The target was a DUF2171 domain-containing protein from Acinetobacter, or possibly one domain of it: MTTINVENIKSHADVIASCGTKVGEVDHLQGSDQIKLTKHGDGHHHLIPVSWVGEITDNKIVLTKDSQEVKDTWVEV

The starting binder was an antibody Fv, made of a VH and a VL chain: VH: EVQLVESGAEVKKPGSSVKVSCKASGDGATEITTSWVRQAPGQGLEWMGGIIYLIDRTNYAQKFQGRVTITADESTSTAYMELSSLRSEDTAVYYCARFLLYEDEETGEETEGIVWGQGTTVTVSS VL: QSALTQPASVSGSLGQSVTISCTGSSSDVGYSSIISWYQQHPGKAPNLMIYDTKRASGVSNRFSGSKSGNTASLTISGLQAEDEADYYCSSHGLFGALVFGGGTKLTVL

Predicted complex (target, then binder):
Amino acid sequence: MTTINVENIKSHADVIASCGTKVGEVDHLQGSDQIKLTKHGDGHHHLIPVSWVGEITDNKIVLTKDSQEVKDTWVEV
Amino acid sequence: EVQLVESGAEVKKPGSSVKVSCKASGDGATEITTSWVRQAPGQGLEWMGGIIYLIDRTNYAQKFQGRVTITADESTSTAYMELSSLRSEDTAVYYCARFLLYEDEETGEETEGIVWGQGTTVTVSS
Amino acid sequence: QSALTQPASVSGSLGQSVTISCTGSSSDVGYSSIISWYQQHPGKAPNLMIYDTKRASGVSNRFSGSKSGNTASLTISGLQAEDEADYYCSSHGLFGALVFGGGTKLTVL
């Protein structure tokens, strides 16, 4: 199990679902376990758990969940 | 509508290599990945590997690691798969499959699709 | 090795319904919860029928997908002769990886 270093979750990093689609960009970490994404096209921010992060590569955050599961379960704020 | 066209059939000798191309035509979709899947005669579908365009990353099935190379030229919407050190058991139809995201221009709704090429028959015989 | 188990064959009569199962091993780490279904007629490329539980564009509403626990199911209602084909499930893993089930031959009686 690879431990994700939360310091590597940078503002403006692309957030990529496991299927390869972009679901958003990092705004900032919220607390120790949530990532707040920048405003989506719907005008809302969303929160996703850090636990969804599978890999951080080249300033891209790659999730273990596909885009449909992300959009079905992320939290609107 | 996106369509995929693969390069033509190939007859190869053991020990040689083959390179299959997969070109997309059409519009209205974002190309997310291309996978290469083969099917030996009378057998099922077997994933060989693929490429994720946004992160420029290839991923190979362990069985093919070291023998398969997948590349893409995004300017021409073409992906390539090269399989080296061919053996008779590599005789199969080689498909490309492209994961696409369609966006409805009126509603903005996004829909997932997977489109397959027609298949490229590769025959390996001495 | 396929980590997805499908029955080798199923059959049904015209107008009836059949269900094809696709079960993932609980010992397989990294498999996606997303299962897609493909139809393949002899000599043809596979064609996407279901992505997760959603029908692909242009696919008849006689085809439906569902999943529960470690099992996904493809149900075909109102069987027609042209439904006779091979059907494959596939799971979507990390970094675009795919795992295919062994395939199910559907015979329409």

Residues are numbered sequentially along each chain, not by an antibody scheme. Binder residues are marked VH or VL, and all others belong to the target.

The site combined strands, loops and a helix. On the strands, the target's hydrophobic Ile16 and Val62 met VH Leu54, VH Ile55 and VL Phe95, while Glu55 formed a salt bridge with VH Arg57. In the loop from Ser18 to Lys22, Gly20 lay against VH Ile32 and VH Ile52. VL Ile34 rested on Asp66, just before a polar helix whose Lys71 paired with VH Glu110.

All structures and binding changes described here came from computational prediction, and none was measured in the lab. Each trial was made on the baseline, the best design up to that point, and compared with it.

## Trial 1: VH Ile55 to Thr and VH Phe99 to His

VH Ile55, in CDR-H2, packed against Ile16 and Val62, while VH Phe99, in CDR-H3, grazed Cys19. The double mutant was predicted to bind worse and was set aside. It could not be placed on the target with confidence, so its contacts were unknown. Making both side chains more polar may have cost hydrophobic packing, though neither mutation could be blamed alone.

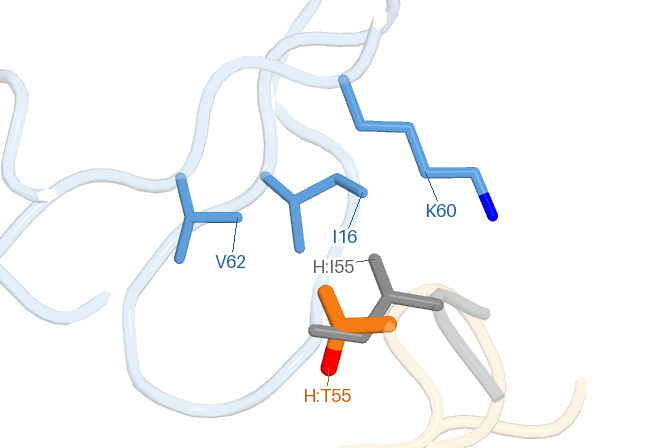
VH Ile55 to Thr, with the old side chain in gray, the new one in orange, and target Ile16, Lys60 and Val62 in blue. Each close-up shows one of several predicted models, with close polar atoms joined by dashes; a bond that most other predictions lack is treated as absent in the text.

## Trial 2: VL His92 to Phe

VL His92, in CDR-L3, had no consistent contact with the target. With Phe there, the modelled interface improved, and this design became the baseline. The new ring packed against Cys19. Elsewhere, VH Phe99 met Thr21, the backbone of VL Ile34 hydrogen-bonded to Asp66, and VL Gly96 formed a backbone-to-backbone hydrogen bond with Ser18. A nonpolar ring probably suited the cysteine better than histidine's polar one, and may have helped the neighbouring loops settle.

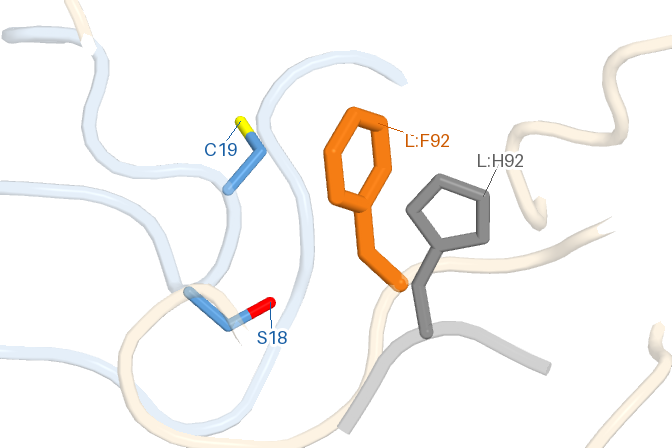
VL His92 to Phe, beside target Ser18 and Cys19.

## Trial 3: VL Ser33 to Asn

In CDR-L1, VL Ser33 only brushed Asp66 and Glu69. Predicted binding was about the same with Asn, so the baseline stood. Asn touched the same pair just as lightly, and a new backbone hydrogen bond between VL Ser32 and Glu69 brought no evident benefit.

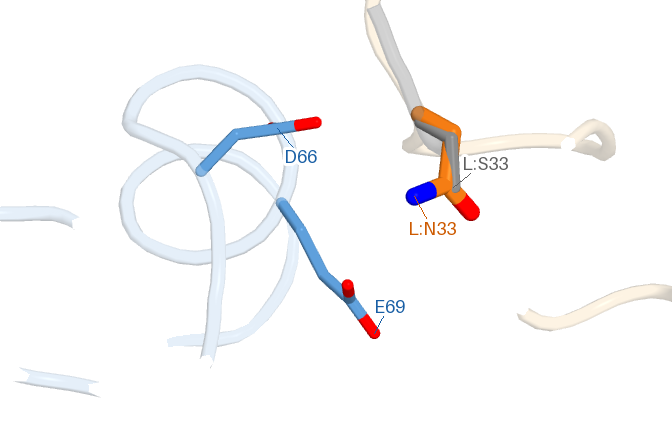
VL Ser33 to Asn, with target Asp66 and Glu69.

## Trial 4: VH Glu31 to Ser

VH Glu31, in CDR-H1, did not steadily engage the target. The mutation left the modelled interface about as good as before and was not kept. Ser found no partner either. VH Ile32 and VH Phe99 both lost their packing against Thr21, which suggested that those contacts mattered little.

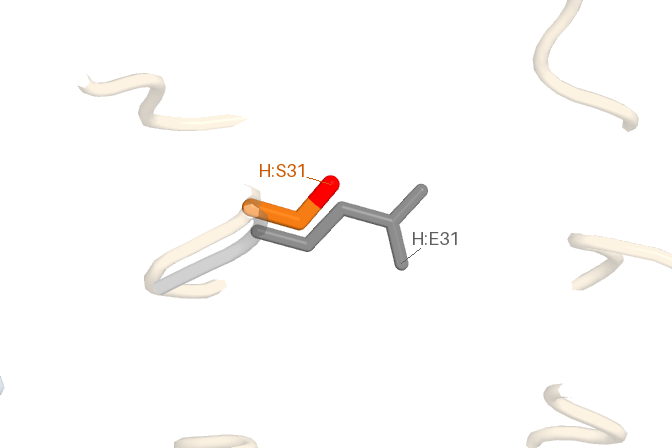
VH Glu31 to Ser, with no target residue near enough to be drawn.

## Trial 5: VH Arg57 to Lys and VL Phe92 to Met

VH Arg57, in CDR-H2, held the salt bridge to Glu55, and VL Phe92 lay against Cys19. The modelled interface deteriorated, and both mutations were dropped. Lys kept the positive charge but scarcely reached Glu55. Met still packed against Cys19, while VH Phe99 lost its contact with Thr21 and VL Ile34 its contact with Gln68. The cause could have been lysine's shorter reach, the exchange of a rigid ring for a flexible chain, or both.

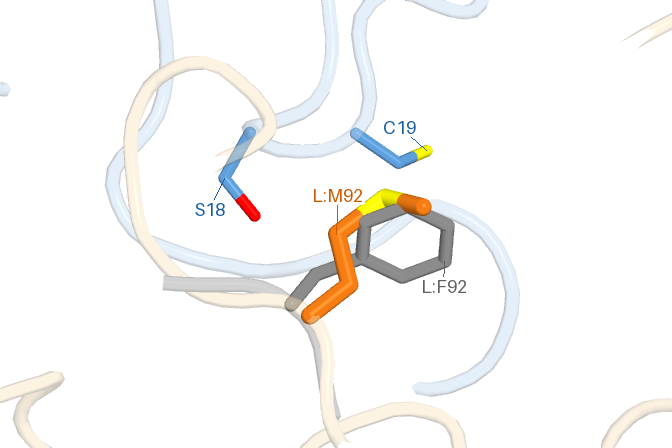
VL Phe92 to Met, near target Ser18 and Cys19.

## Trial 6: VH Ile52 to Leu

VH Ile52, in CDR-H2, sat against Gly20. The Leu variant was predicted to bind about equally well, and Ile stayed. Leu covered the same glycine. Because glycine leaves the backbone exposed, an aliphatic side chain of this size could probably rest there wherever its branch fell.

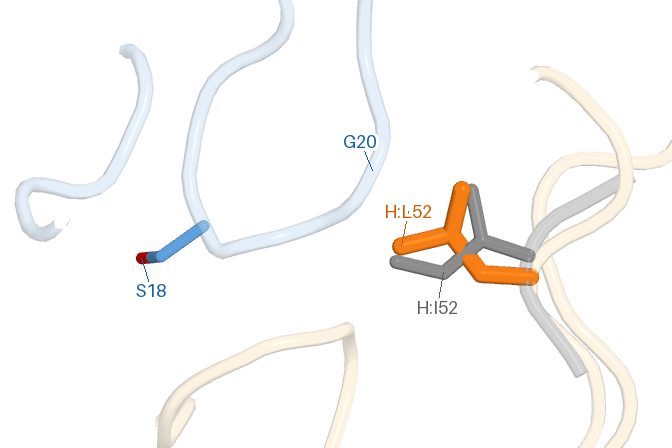
VH Ile52 to Leu, with target Ser18 and Gly20.

## Trial 7: VL Ile34 to Lys and VL Gly93 to Asn

VL Ile34, in CDR-L1, packed against Asp66 and Gln68 and made its backbone hydrogen bond to Asp66. VL Gly93, in CDR-L3, lightly touched Ser18. This variant was predicted to bind worse, leaving the baseline in place.

Lys traded the isoleucine's contacts for a hydrogen bond to Gln68, and Asn had no stable partner. VL Tyr31 gained packing and a hydrogen bond with Asp72, and the VH Leu54 backbone bonded to Lys60. However, VH Ile32, VH Ile52 and VH Ile55 lost packing against Thr21, Gly20 and Lys60, respectively. Such scattered changes suggested a shifted pose in which new hydrogen bonds did not repay lost packing, and either mutation could have caused it.

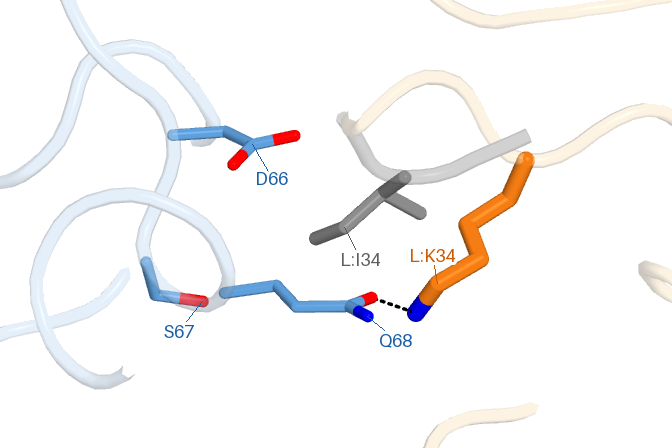
VL Ile34 to Lys, beside target Asp66, Ser67 and Gln68.

## Trial 8: VL Ser33 to Thr

This mutation added a methyl group to VL Ser33, which skimmed Asp66 and Glu69. It made no appreciable difference to predicted binding and was not carried forward. As with Asn, the light contacts persisted and the backbones of VL Ser32 and Glu69 formed a hydrogen bond. The position seemed indifferent among these small polar residues.

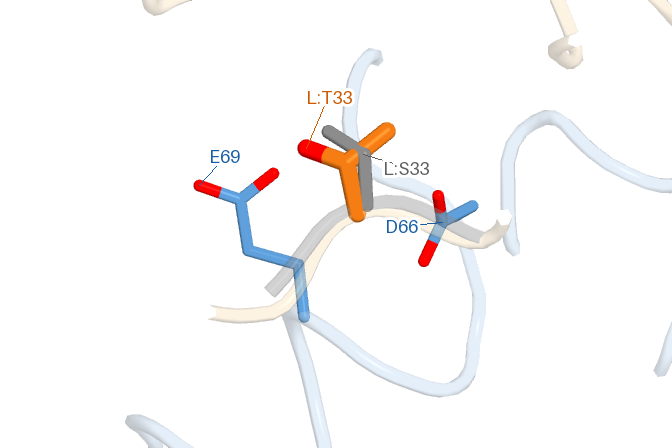
VL Ser33 to Thr, with target Asp66 and Glu69.

## Trial 9: VH Leu54 to Tyr

VH Leu54, in CDR-H2, leaned on Ile16 and Lys22. The modelled interface neither improved nor deteriorated, so Leu remained. Tyr packed against the same residues. Either side chain could apparently cover the isoleucine and the lysine's hydrocarbon stem, with nothing gained from the extra bulk.

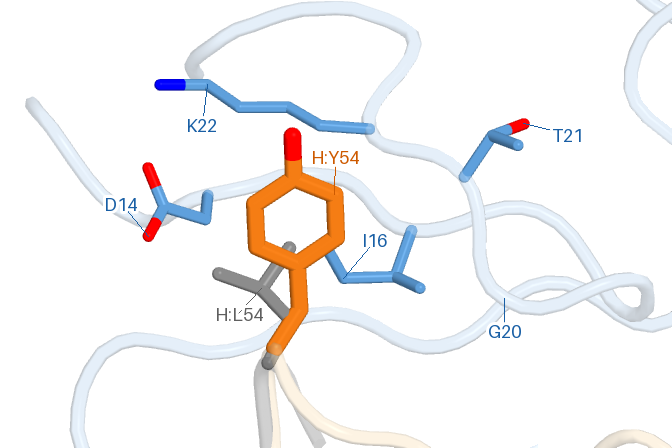
VH Leu54 to Tyr, among target Asp14, Ile16, Gly20, Thr21 and Lys22.

## Trial 10: VL Ser32 to Asp

VL Ser32, in CDR-L1, rested against Glu69. Predicted binding held roughly level, and the baseline was unchanged. Asp made a backbone-to-backbone hydrogen bond with Glu69 and packed against Glu69 and Asp72, but it also brought its negative charge close to that of Asp72. Added contact and repulsion may have cancelled.

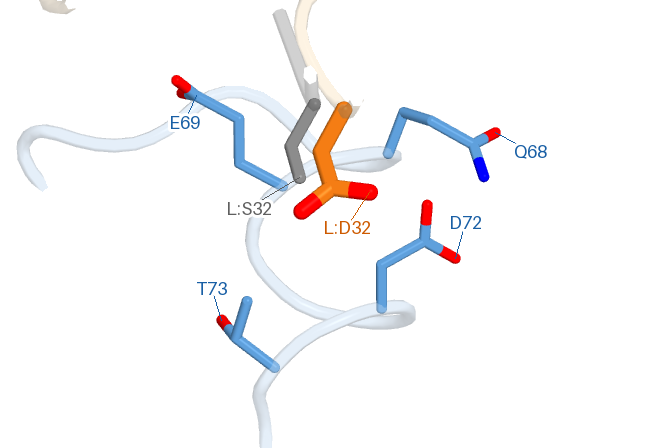
VL Ser32 to Asp, with target Gln68, Glu69, Asp72 and Thr73.

## Trial 11: VL Gly96 to Asn

VL Gly96, in CDR-L3, was hydrogen-bonded to Ser18, backbone to backbone. The Asn variant was predicted to bind far worse and was discarded. The hydrogen bond survived, and although VH Ile32 and VH Phe99 lost Thr21, the same losses had been harmless in trial 4. The contacts therefore did not explain the drop. Possibly the loop needed a backbone shape or a close fit that glycine allowed most easily.

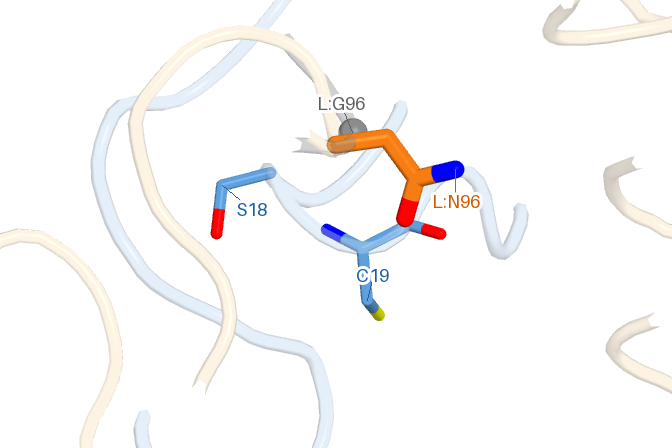
VL Gly96 to Asn, near target Ser18 and Cys19.

## Trial 12: VH Ile55 to Leu and VL Phe95 to Leu

In the current baseline, VH Ile55 packed against Lys60, and VL Phe95, in CDR-L3, against the target's Glu55 and Val62. Together the mutations improved the modelled interface, and both entered the baseline.

VH Leu55 reached Ile16 and Val62 as well as Lys60, whereas VL Leu95 only grazed Ser18, Glu55 and Val62. VH Glu112 gained a hydrogen bond to Ser67, while VH Ile52 lost Gly20, and VH Ile32 and VH Phe99 lost Thr21. The two leucines may have shared the space over the strands more comfortably, but neither was tested alone, so the credit belonged to the pair.

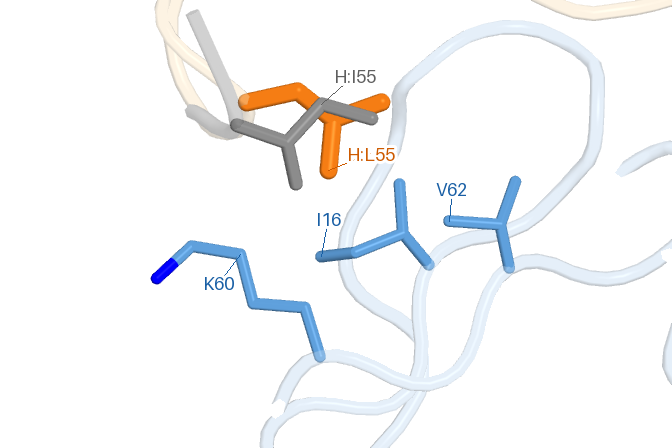
VH Ile55 to Leu, with target Ile16, Lys60 and Val62.

## Trial 13: VL Ile34 to Ala

VL Ile34 still touched Asp66 and Gln68, with its backbone bonded to Asp66. The Ala variant was predicted to bind better and became the baseline. Ala preserved the hydrogen bond and the packing against Gln68, while VL Phe92 now packed against Asp66. A backbone bond needs no large side chain, and trimming this one probably let VL sit closer. The gain came even though VL Asp52 now lay near the like-charged Asp72.

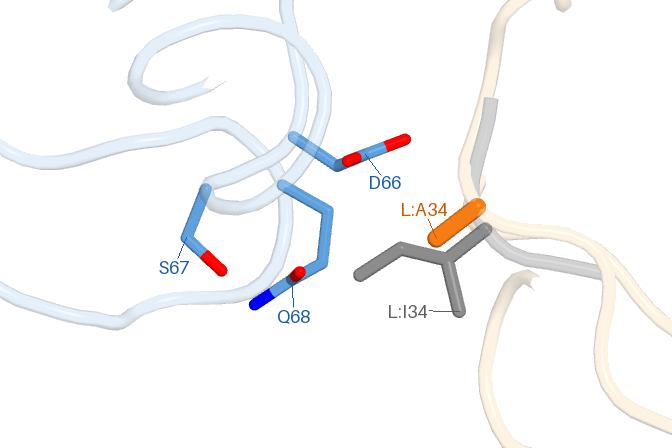
VL Ile34 to Ala, beside target Asp66, Ser67 and Gln68.

## Trial 14: VH Phe99 to Thr

By now VH Phe99 was packed against Cys19. With Thr in its place, the modelled interface deteriorated, so Phe was retained. Thr made no lasting contact with the target, probably because it was too short to reach the cysteine. A need for a large nonpolar side chain would also fit trial 1, although His was not tested alone.

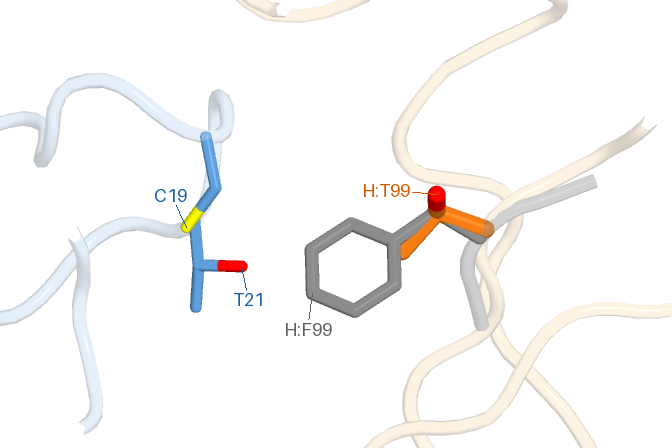
VH Phe99 to Thr, with target Cys19 and Thr21.

## Trial 15: VH Thr33 to Val

VH Thr33, in CDR-H1, made glancing contact with Cys19. The mutant was predicted to bind worse and was not kept. Val brushed Cys19 and Gly20, a change too small to account for the result. Since the two residues are nearly the same shape, the threonine hydroxyl may have had a role within the antibody.

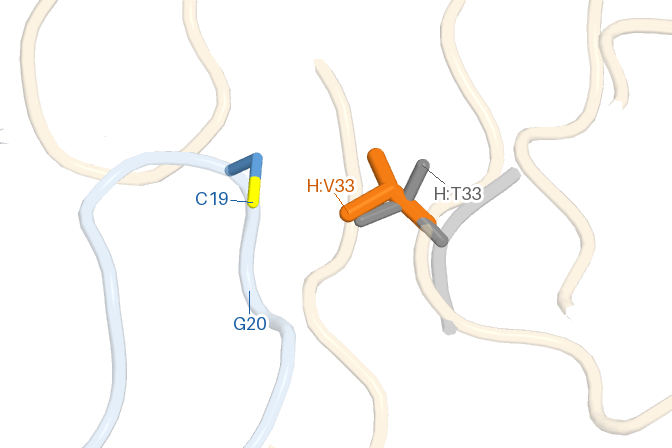
VH Thr33 to Val, near target Cys19 and Gly20.

## Trial 16: VH Glu112 to Ser

From CDR-H3, VH Glu112 hydrogen-bonded to Thr21, Ser67 and Gln68. The modelled interface deteriorated sharply on mutation, and Glu stayed. Ser had no steady hold on the target, and VL Phe92 lost Asp66, although the VL Ser33 backbone gained a hydrogen bond to Glu69. Glutamate's length and carboxylate had apparently let it link the target's loop and helix, a span beyond serine's reach.

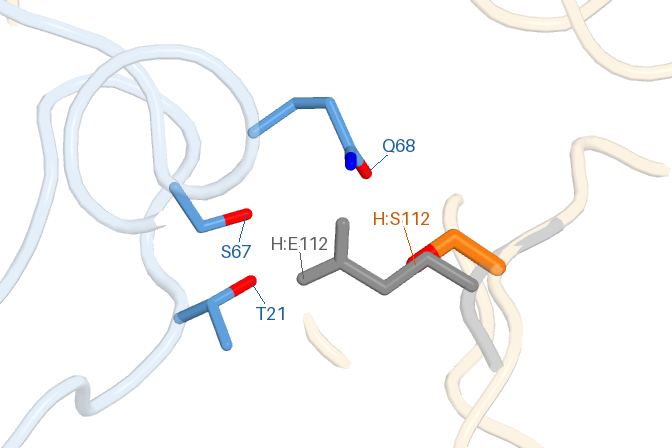
VH Glu112 to Ser, with target Thr21, Ser67 and Gln68.

## Trial 17: VL Ala34 to Asp

VL Ala34 lay against Gln68 and bonded to Asp66 through its backbone. With Asp, the design was predicted to bind far worse, so Ala was kept. Both contacts disappeared, and the new carboxylate sat close to Asp72. Repulsion from this acidic stretch was the likely cause, and unlike at VL position 32, no added contact offset it.

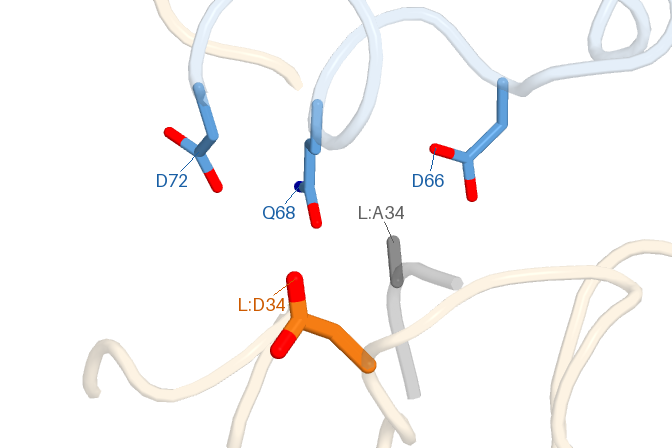
VL Ala34 to Asp, beside target Asp66, Gln68 and Asp72.

## The resulting design

The best design overall was the one from trial 13: VH: EVQLVESGAEVKKPGSSVKVSCKASGDGATEITTSWVRQAPGQGLEWMGGIIYLLDRTNYAQKFQGRVTITADESTSTAYMELSSLRSEDTAVYYCARFLLYEDEETGEETEGIVWGQGTTVTVSS VL: QSALTQPASVSGSLGQSVTISCTGSSSDVGYSSAISWYQQHPGKAPNLMIYDTKRASGVSNRFSGSKSGNTASLTISGLQAEDEADYYCSSFGLLGALVFGGGTKLTVL

It carried VH Ile55 to Leu, VL Ile34 to Ala, VL His92 to Phe and VL Phe95 to Leu. It was predicted to bind far better than the start, and its interface was modelled with confidence.

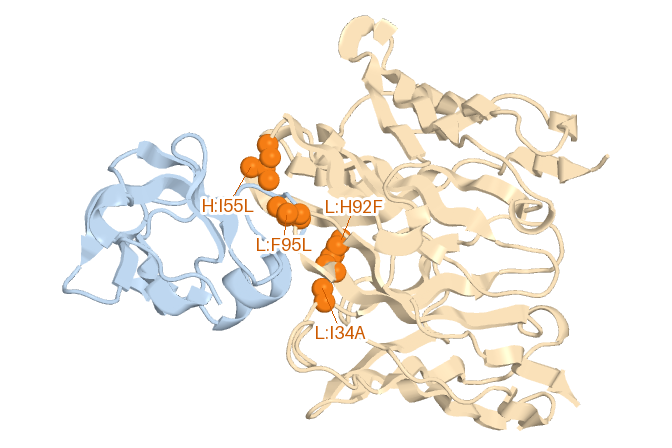
The whole final complex, with the target in pale blue, the binder in pale orange, and side chains that differ from the start as orange spheres.

The predictions favored nonpolar cover for the target's Cys19 loop and strands. Phe at VL 92 and VH 99 packed against Cys19, and VH Ile32 against Gly20. Leu or Tyr at VH 54 covered Ile16 and Lys22, while Leu at VH 55, introduced together with Leu at VL 95, spanned Ile16, Lys60 and Val62. VL Leu94 lay on Thr64, and the backbones of VL Leu95 and VL Gly96 bonded to Ser18.

For the polar contacts, the favored design used long charged side chains: VH Arg57 for Glu55, VH Glu110 for Lys71 and, with the clearest evidence, VH Glu112 for Thr21, Ser67 and Gln68. At VL 34 the predictions preferred small, neutral Ala, which joined VL Tyr51, VL Asp52 and VL Lys54 around Gln68. VH 31, VH 52, VL 32 and VL 33 tolerated the mutations tried.

The predictions argued most strongly against shortening VH Glu112, replacing VL Gly96, or placing an acid at VL 34 near Asp66 and Asp72. They also disfavored giving up the ring of VH Phe99 or the hydroxyl of VH Thr33.